Interviewer: The target is the Spx/MgsR family RNA polymerase-binding regulatory protein from Aestuariivirga sp.

Target sequence: MTIKLYGLSKCSTCQKATGWLDEHEIKHSFSDVKDNPVTKEQVATWSKSLGGWEKMINKAGYTWRGLPPEKTANLTEAKAVALAVANPSLIRRPLIEHKDGSVTVGFSKKIQDLLA

Starting minibinder: GKEEIEEEFKVDEKGNVYIRITLIKTGIYYYIPFPLGDRPGLTEEDVEDIEQVLDDIVEPLSKILSEKQLKKLIKEIKKFMKRVRRVAEEQKNQ

Predicted complex (target, then binder):
């Protein structure tokens, strides 16, 4: 029943999030997706909870820009999930599984207000 | 061998972002335009996306830059992100 964060341990936004949670004494766990690969089932669930892959994937990211255009054209949910599993840095960070089962990405003021 | 970098970090009044980091010795560069297009301004999500991009660029550079150069780059990135956040905040107030 703890909040679960997924991302990269050296990501500044992930560090901001875990530091903020520590400061506010909010119990959480953090999983580095390079060290603990995400599963297709996890990513599919996240995408569905977020309202679609475009809400989950950072298309401005360096990994996205480095992909061949044919791999990113006309993505379906299934293709986008597979792409994110193969390239977890595409997933907006931190991805947060809340106690109620809802999912968010990032650590905006809105998310901080939700947790406060 | 000391690698030297040149960084060009720009954000205009509309919130268009341009990131270029060049390794002077080799000429290798990272170029990330982040245009707003039809969007009215920068959201918090955009700001976080931009910061994530910079983190992703820093990771490979941490393997080839000296500790002093890396610290300087990180300082310049933090300074830039303050400008980006300022632009985003100003757009809210219109």
């Amino acid at each position: 029943m703890t909040i679960k964060l997924y991302g990269l341990s050296k990501c500044s936004t992930c560090q901001k999030a875990t530091g903020w949670l520590d400061e506010h004494e909010i119990k959480h766990s953090f999983s580095d997706v390079k060290d603990n690969p995400v599963t297709k089932e996890q990513v599919a669930t996240w995408s569905k909870s977020l309202g679609g892959w475009e809400k989950m994937i950072n298309k401005a990211g360096y990994t996205w820009r480095g992909l061949p255009p044919e791999k990113t054209a006309n993505l379906t949910e299934a293709k986008a999930v597979a792409l994110a599993v193969a390239n977890p840095s595409l997933i907006r960070r931190p991805l947060i599984e809340h106690k109620d089962g809802s999912v968010t990405v990032g650590f905006s003021k809105k998310i901080q207000d939700l947790l406060a | 061998g000391k690698e030297e970098i040149e960084e060009e970090f720009k954000v205009d009044e509309k919130g268009n972002v341009y990131i270029r980091i060049t390794l002077i010795k080799t000429g290798i560069y990272y170029y990330i335009p982040f245009p707003l297009g039809d969007r009215p301004g920068l959201t918090e999500e955009d700001v976080e996306d931009i910061e994530q991009v910079l983190d992703d660029i820093v990771e490979p550079l941490s393997k080839i830059l000296s500790e002093k150069q890396l610290k300087k780059l990180i300082k310049e990135i933090k300074k830039f992100m303050k400008r980006v956040r300022r632009v985003a905040e100003e757009q809210k107030n219109q």

Designer: All structures and binding changes here come from a model's predictions, not from lab measurements.

Interviewer: What does Y30→R + D55→P do to the binder?

Designer: It brings a large predicted loss, with no reliable pose. In the starting design, strand residue Y30 rests against the target's Y62, and helix residue D55 hydrogen-bonds to the target's S12. Proline would forfeit that bonding and may bend the helix, though either substitution could be responsible.

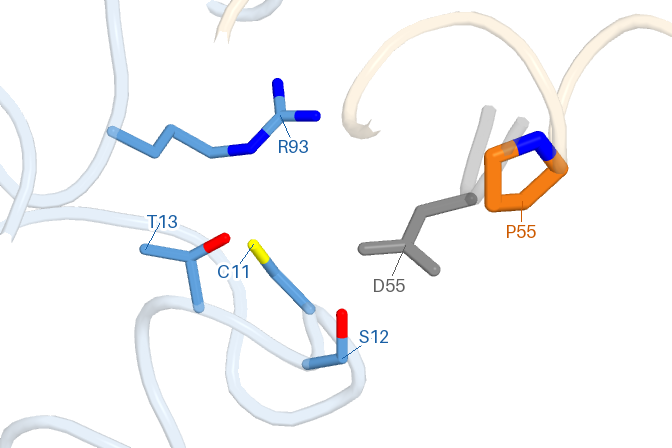
D55→P near target C11, S12, T13 and R93, with the old side chain gray, the new one orange and target residues blue. These views use one predicted model apiece and draw its polar contacts as dashes; the description keeps to bonds found in a majority of the models.

Interviewer: And I32→V + P33→E + P60→F?

Designer: The predicted effect is negative. The smaller V32 loses the target's Y62, and E33 lacks proline's backbone hydrogen bond to target R65. Binder position 60 makes no lasting contact either way, and a new salt bridge from E59 to target K34 apparently cannot compensate.

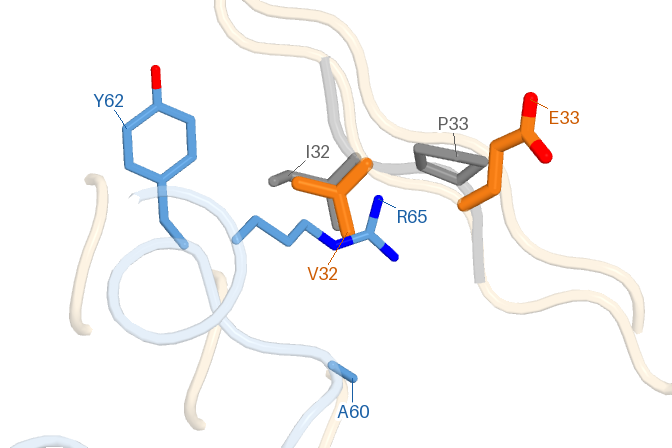
I32→V + P33→E with target A60, Y62 and R65.

Interviewer: How about P33→E + E48→Q + V53→A?

Designer: This candidate is less likely to bind, by the model, and it docks differently. Helix residue E48 hydrogen-bonds to the backbone of target F107 and S108, whereas Q48 lies against target K34. Positions 33 and 53 let go of target R65 and A60.

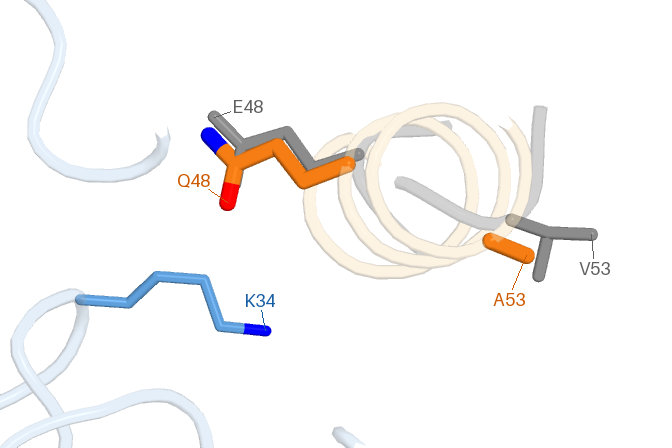
E48→Q + V53→A near target K34, with the old binder laid onto the new pose.

Interviewer: What about D49→Q alone?

Designer: It is predicted to diminish binding sharply, leaving the pose uncertain. D49, on the interface helix, makes a backbone hydrogen bond with target N58 and a salt bridge with target R92. Neutral glutamine cannot form that bridge, which probably explains the loss.

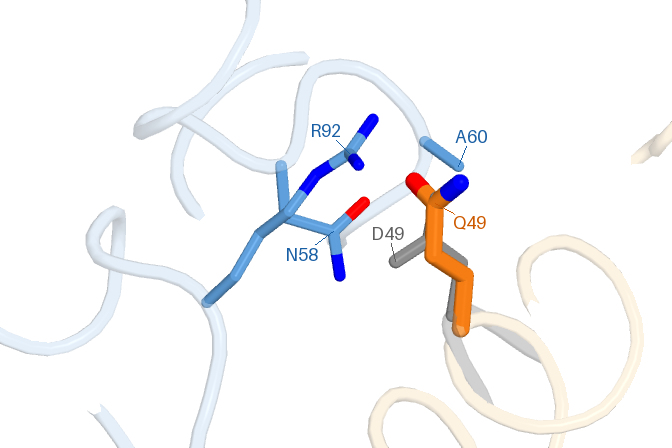
D49→Q with target N58, A60 and R92.

Interviewer: And E48→D + D56→Y?

Designer: A large predicted loss, without a dependable pose. Aspartate may be too short to reach the target's F107 and S108 backbone, while tyrosine gives up D56's salt bridge to target R93.

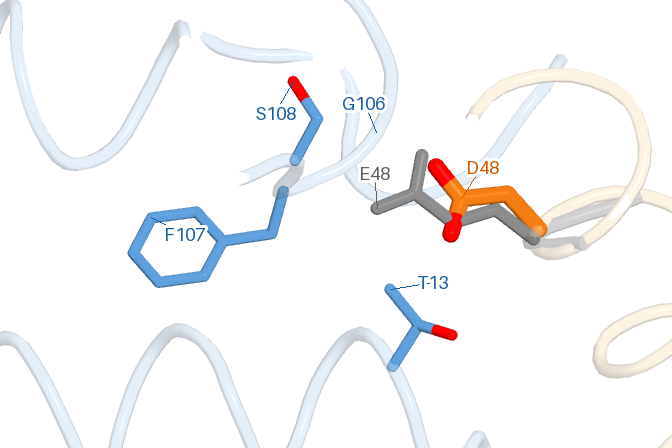
E48→D near target T13, G106, F107 and S108, with the candidate laid onto the baseline pose.

Interviewer: What happens with Y31→T + D55→E?

Designer: The pair is predicted to boost binding and becomes the baseline. T31 grazes target R65, where tyrosine had no stable contact. The longer E55 keeps the hydrogen bonds to target S12 but leaves C11, which binder Q52 now touches, and I57 meets target Y62. The helix may sit better, but neither substitution can be credited alone.

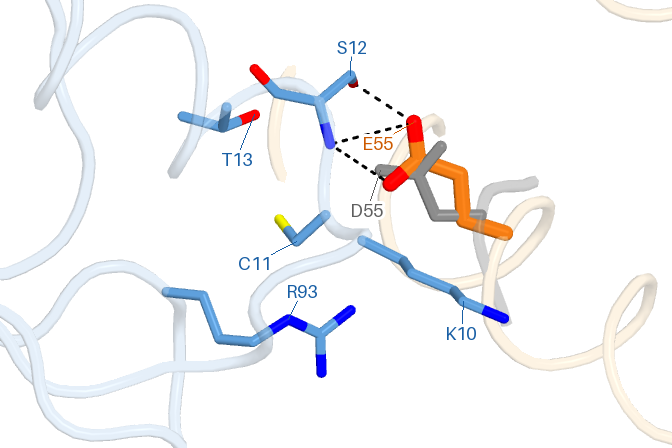
D55→E with target K10, C11, S12, T13 and R93.

Interviewer: Next, Y30→L + I32→V + P33→E?

Designer: A predicted gain, so all three carry forward. L30 trades the target's Y62 for T63 and W64, V32 moves from target A60 and R65 to T63, and E33 makes no lasting contact. On the helix, E45 and Q52 gain hydrogen bonds to target S108 and T13. V32 and E33 were in an earlier losing candidate, so their surroundings seem to matter.

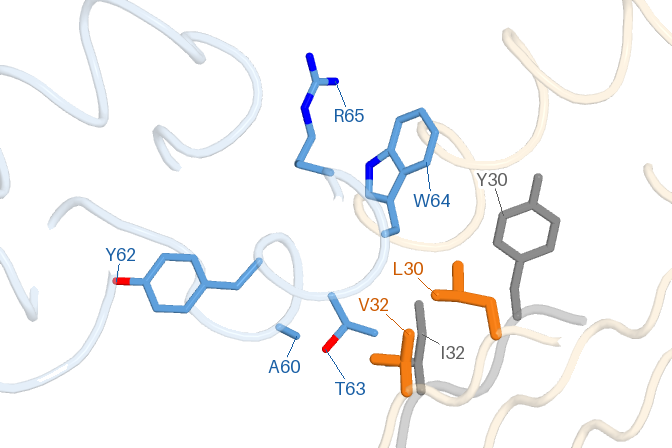
Y30→L + I32→V with target A60, Y62, T63, W64 and R65.

Interviewer: How does L30→W + D56→E fare?

Designer: The predicted effect is strongly negative, with no trustworthy pose. Tryptophan may crowd the target's T63 and W64, where leucine fits. Glutamate keeps D56's charge, but its extra length could misalign the bridge to target R93.

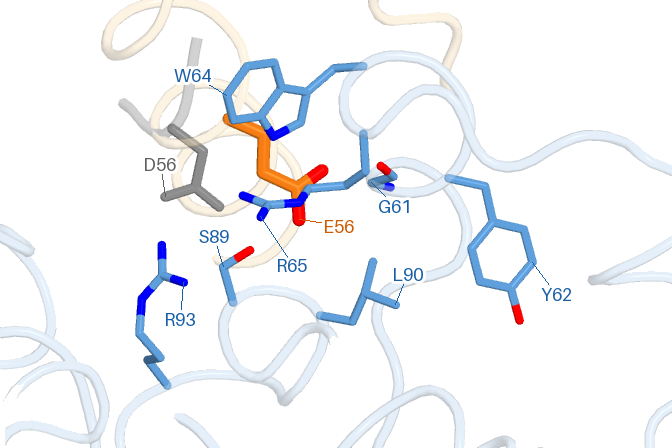
D56→E near target Y62, W64, R65, S89 and R93, with the candidate laid onto the baseline pose.

Interviewer: And D49→P + E55→D?

Designer: It is far less likely to bind, by the model, and finds no clear pose. Aspartate at 55 already reached target S12 in the starting design, so proline is the likelier cause: it removes the bridge to target R92 and may distort the helix.

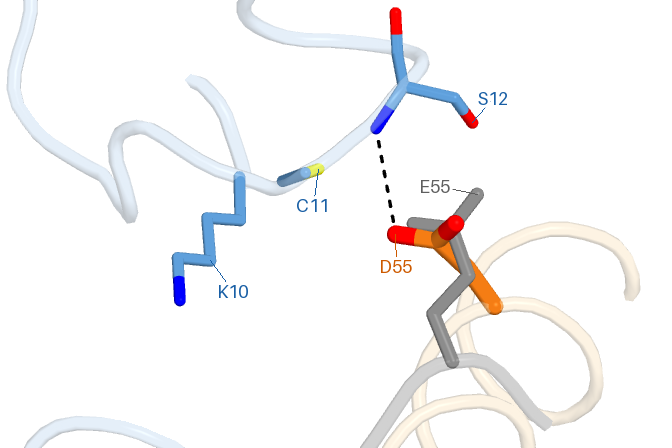
E55→D with target K10, C11 and S12.

Interviewer: What about E45→Q + D56→E + E59→R?

Designer: A heavy predicted loss, with the pose unresolved. In the baseline, E45 bonds to target S108, D56 pairs with target R93, and E59 brushes target K34. Removing two acids and adding an arginine probably suits this positively charged surface poorly.

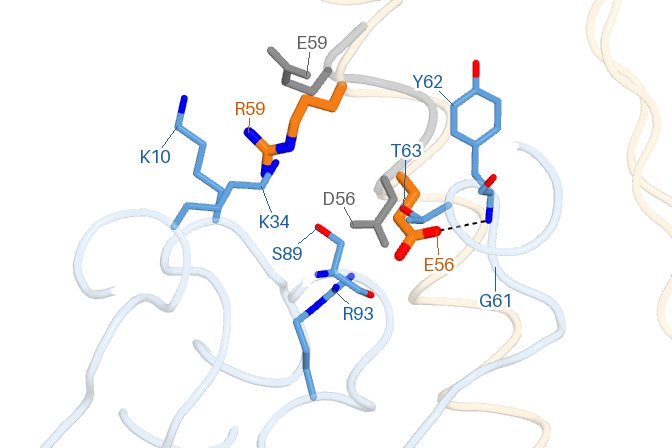
D56→E + E59→R with target K10, K34, Y62, S89 and R93.

Interviewer: And E48→L + E55→K?

Designer: These are predicted to diminish binding greatly, and no convincing pose emerges. Neither new side chain can accept hydrogen bonds as the glutamates do, E48 from the target's F107 and S108 backbone and E55 from its S12.

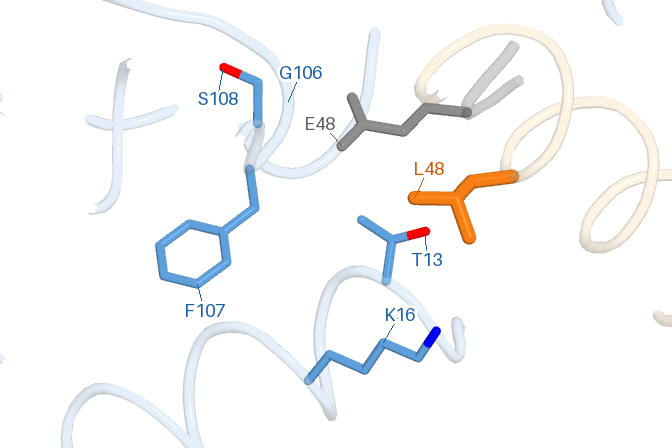
E48→L with target T13, K16, G106, F107 and S108.

Interviewer: What does D56→F + I57→L do?

Designer: The predicted effect is strongly negative. F56 lies against target W64, R65 and S89 but has no salt bridge to R93, while L57 touches W64 just as isoleucine does. The added packing seems a poor substitute for the charge pair.

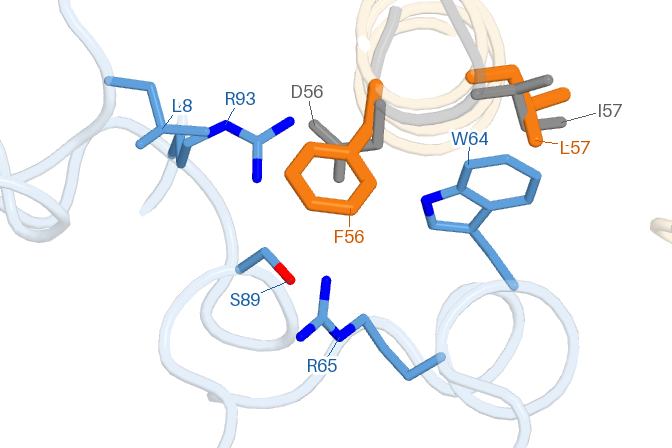
D56→F + I57→L with target L8, W64, R65, S89 and R93.

Interviewer: And I57→R by itself?

Designer: A predicted loss. This helix position switches from the target's W64 to Y62, and binder L30 and V32 lose their contacts around T63, although E33 gains a backbone hydrogen bond to target R65. A nonpolar side chain may suit this aromatic patch better.

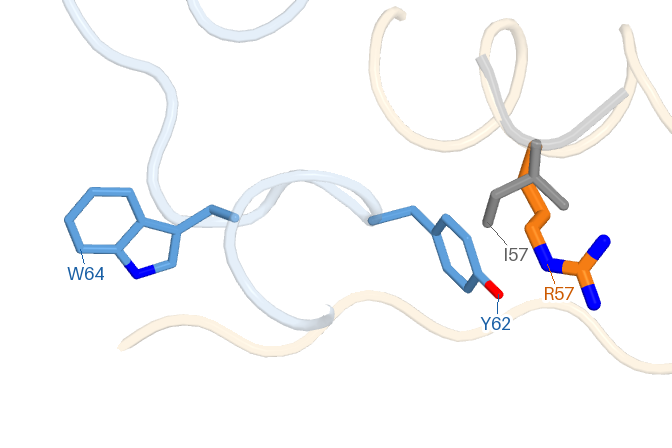
I57→R with target Y62 and W64.

Interviewer: How about E44→K + E51→D?

Designer: By the model, this is much less likely to bind, and its placement is uncertain. Helix residue E44 hydrogen-bonds to the backbone of target K109, and E51 to target S12. Lysine could be repelled by K109, and aspartate might fall short of S12.

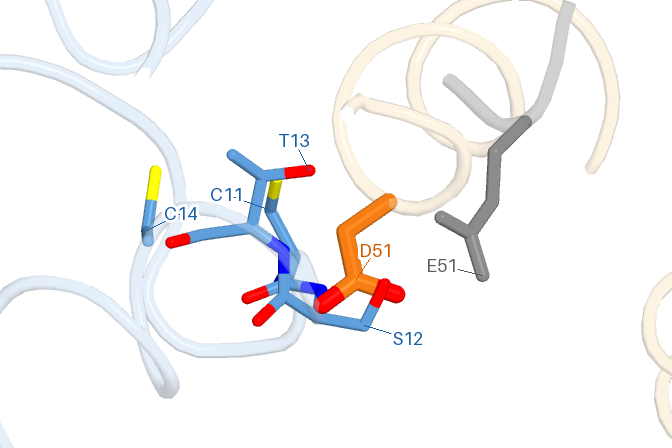
E51→D near target C11, S12, T13 and C14, with the candidate laid onto the baseline pose.

Interviewer: What about E48→A?

Designer: On its own, it gives a large predicted loss. Alanine keeps neither the packing against target T13 and G106 nor the hydrogen bonds to F107 and S108. The binder shifts, and L30 and V32 lose contacts too, suggesting that E48 anchors the whole arrangement.

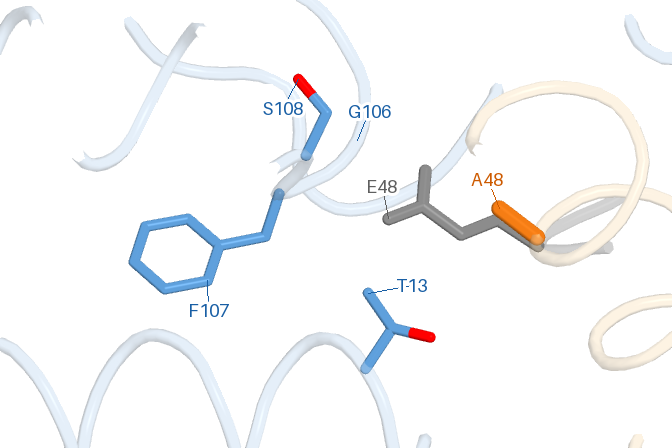
E48→A with target T13, G106, F107 and S108.

Interviewer: And V53→A?

Designer: The predicted effect is positive, making this the new baseline. Alanine still touches target A60, and the neighboring strand settles differently: L30 moves onto target Y62, T31 forms a backbone-to-backbone hydrogen bond with Y62, and V32 meets A60. The smaller side chain probably lets this target loop come closer. Its earlier loss came in another background, alongside E48→Q.

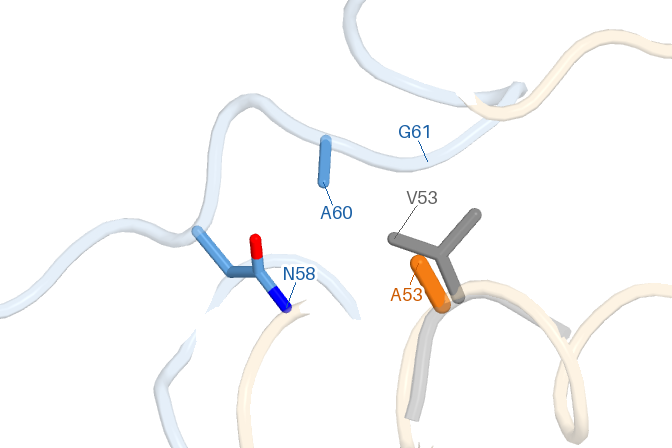
V53→A with target N58, A60 and G61.

Interviewer: What does K10→E + F34→Q change?

Designer: Predicted binding is essentially unchanged, so the baseline stays. Binder position 10 makes no lasting contact. Q34 rests more fully on target A60, but E33 loses the salt bridge it now has with target R65, and these effects may cancel.

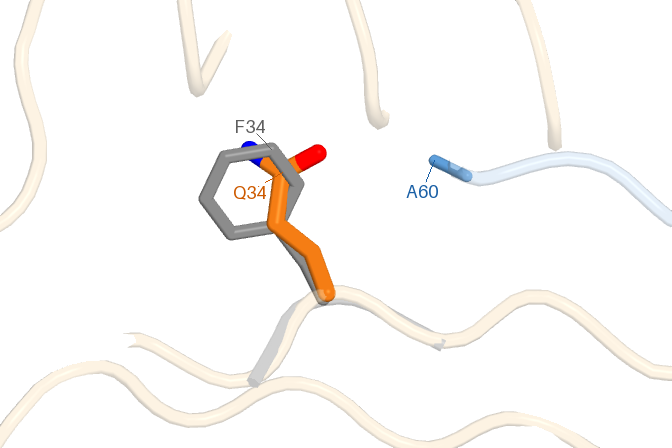
F34→Q with target A60.

Interviewer: And L30→M + T31→A + E55→A?

Designer: This is predicted to diminish binding substantially. M30 touches target W64 as well as Y62, A31's backbone bond slips from target Y62 to T63, and A55 loses the hydrogen bonds to target S12. Either the shifted strand or the released helix could account for it.

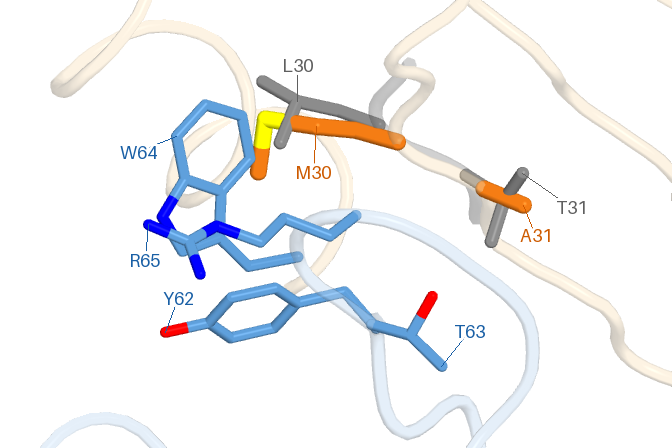
T31→A + L30→M with target Y62, T63, W64 and R65.

Interviewer: What about I74→V?

Designer: The predicted effect is neutral, and it is not kept. The position lies on the binder's second helix, and neither side chain engages the target.

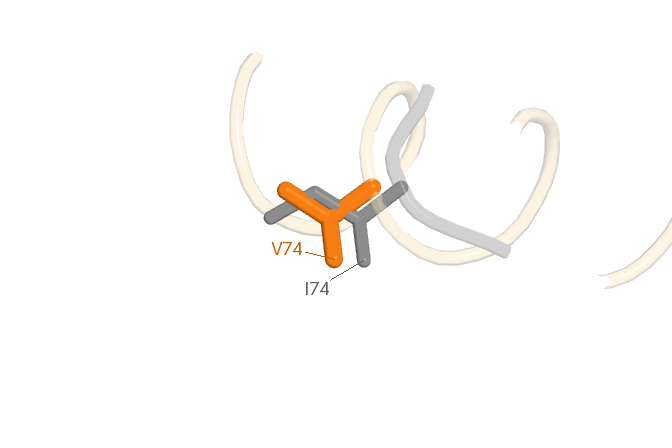
I74→V, with no target residue close enough to draw.

Interviewer: Which design comes out best, and what does this target want?

Designer: The best carries Y30→L + Y31→T + I32→V + P33→E + V53→A + D55→E, a large predicted gain over the start, with a confidently modelled interface.

Final sequence: GKEEIEEEFKVDEKGNVYIRITLIKTGIYLTVEFPLGDRPGLTEEDVEDIEQALEDIVEPLSKILSEKQLKKLIKEIKKFMKRVRRVAEEQKNQ

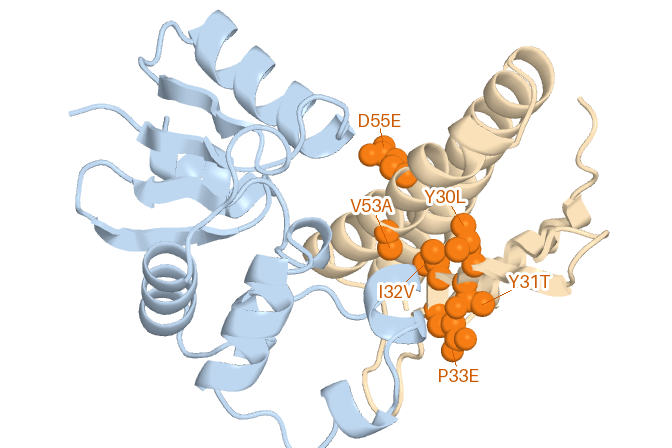
The final complex, with the target pale blue, the binder pale orange and side chains that differ from the start as orange spheres.

Designer: The predictions favor an acidic helix facing the target's basic residues and exposed backbone. Single substitutions support E48 against the target's F107 and S108, and D49 against its R92. Combined substitutions suggest also keeping D56 for target R93, E55 for S12 and E44 for K109, while Q52 bonds to target T13 and R93.

Around the target's A60 and Y62, the model prefers modest nonpolar side chains: a small A53, with L30, V32 and I57. These accompany backbone pairing from binder T31 and E33, whose acid also reaches target R65.

The predictions argue against neutralizing or reversing the key acids, adding positive charge at 57, or putting proline in place of the helix's contact residues. Even swapping aspartate and glutamate calls for care, since reach appears to matter along with charge.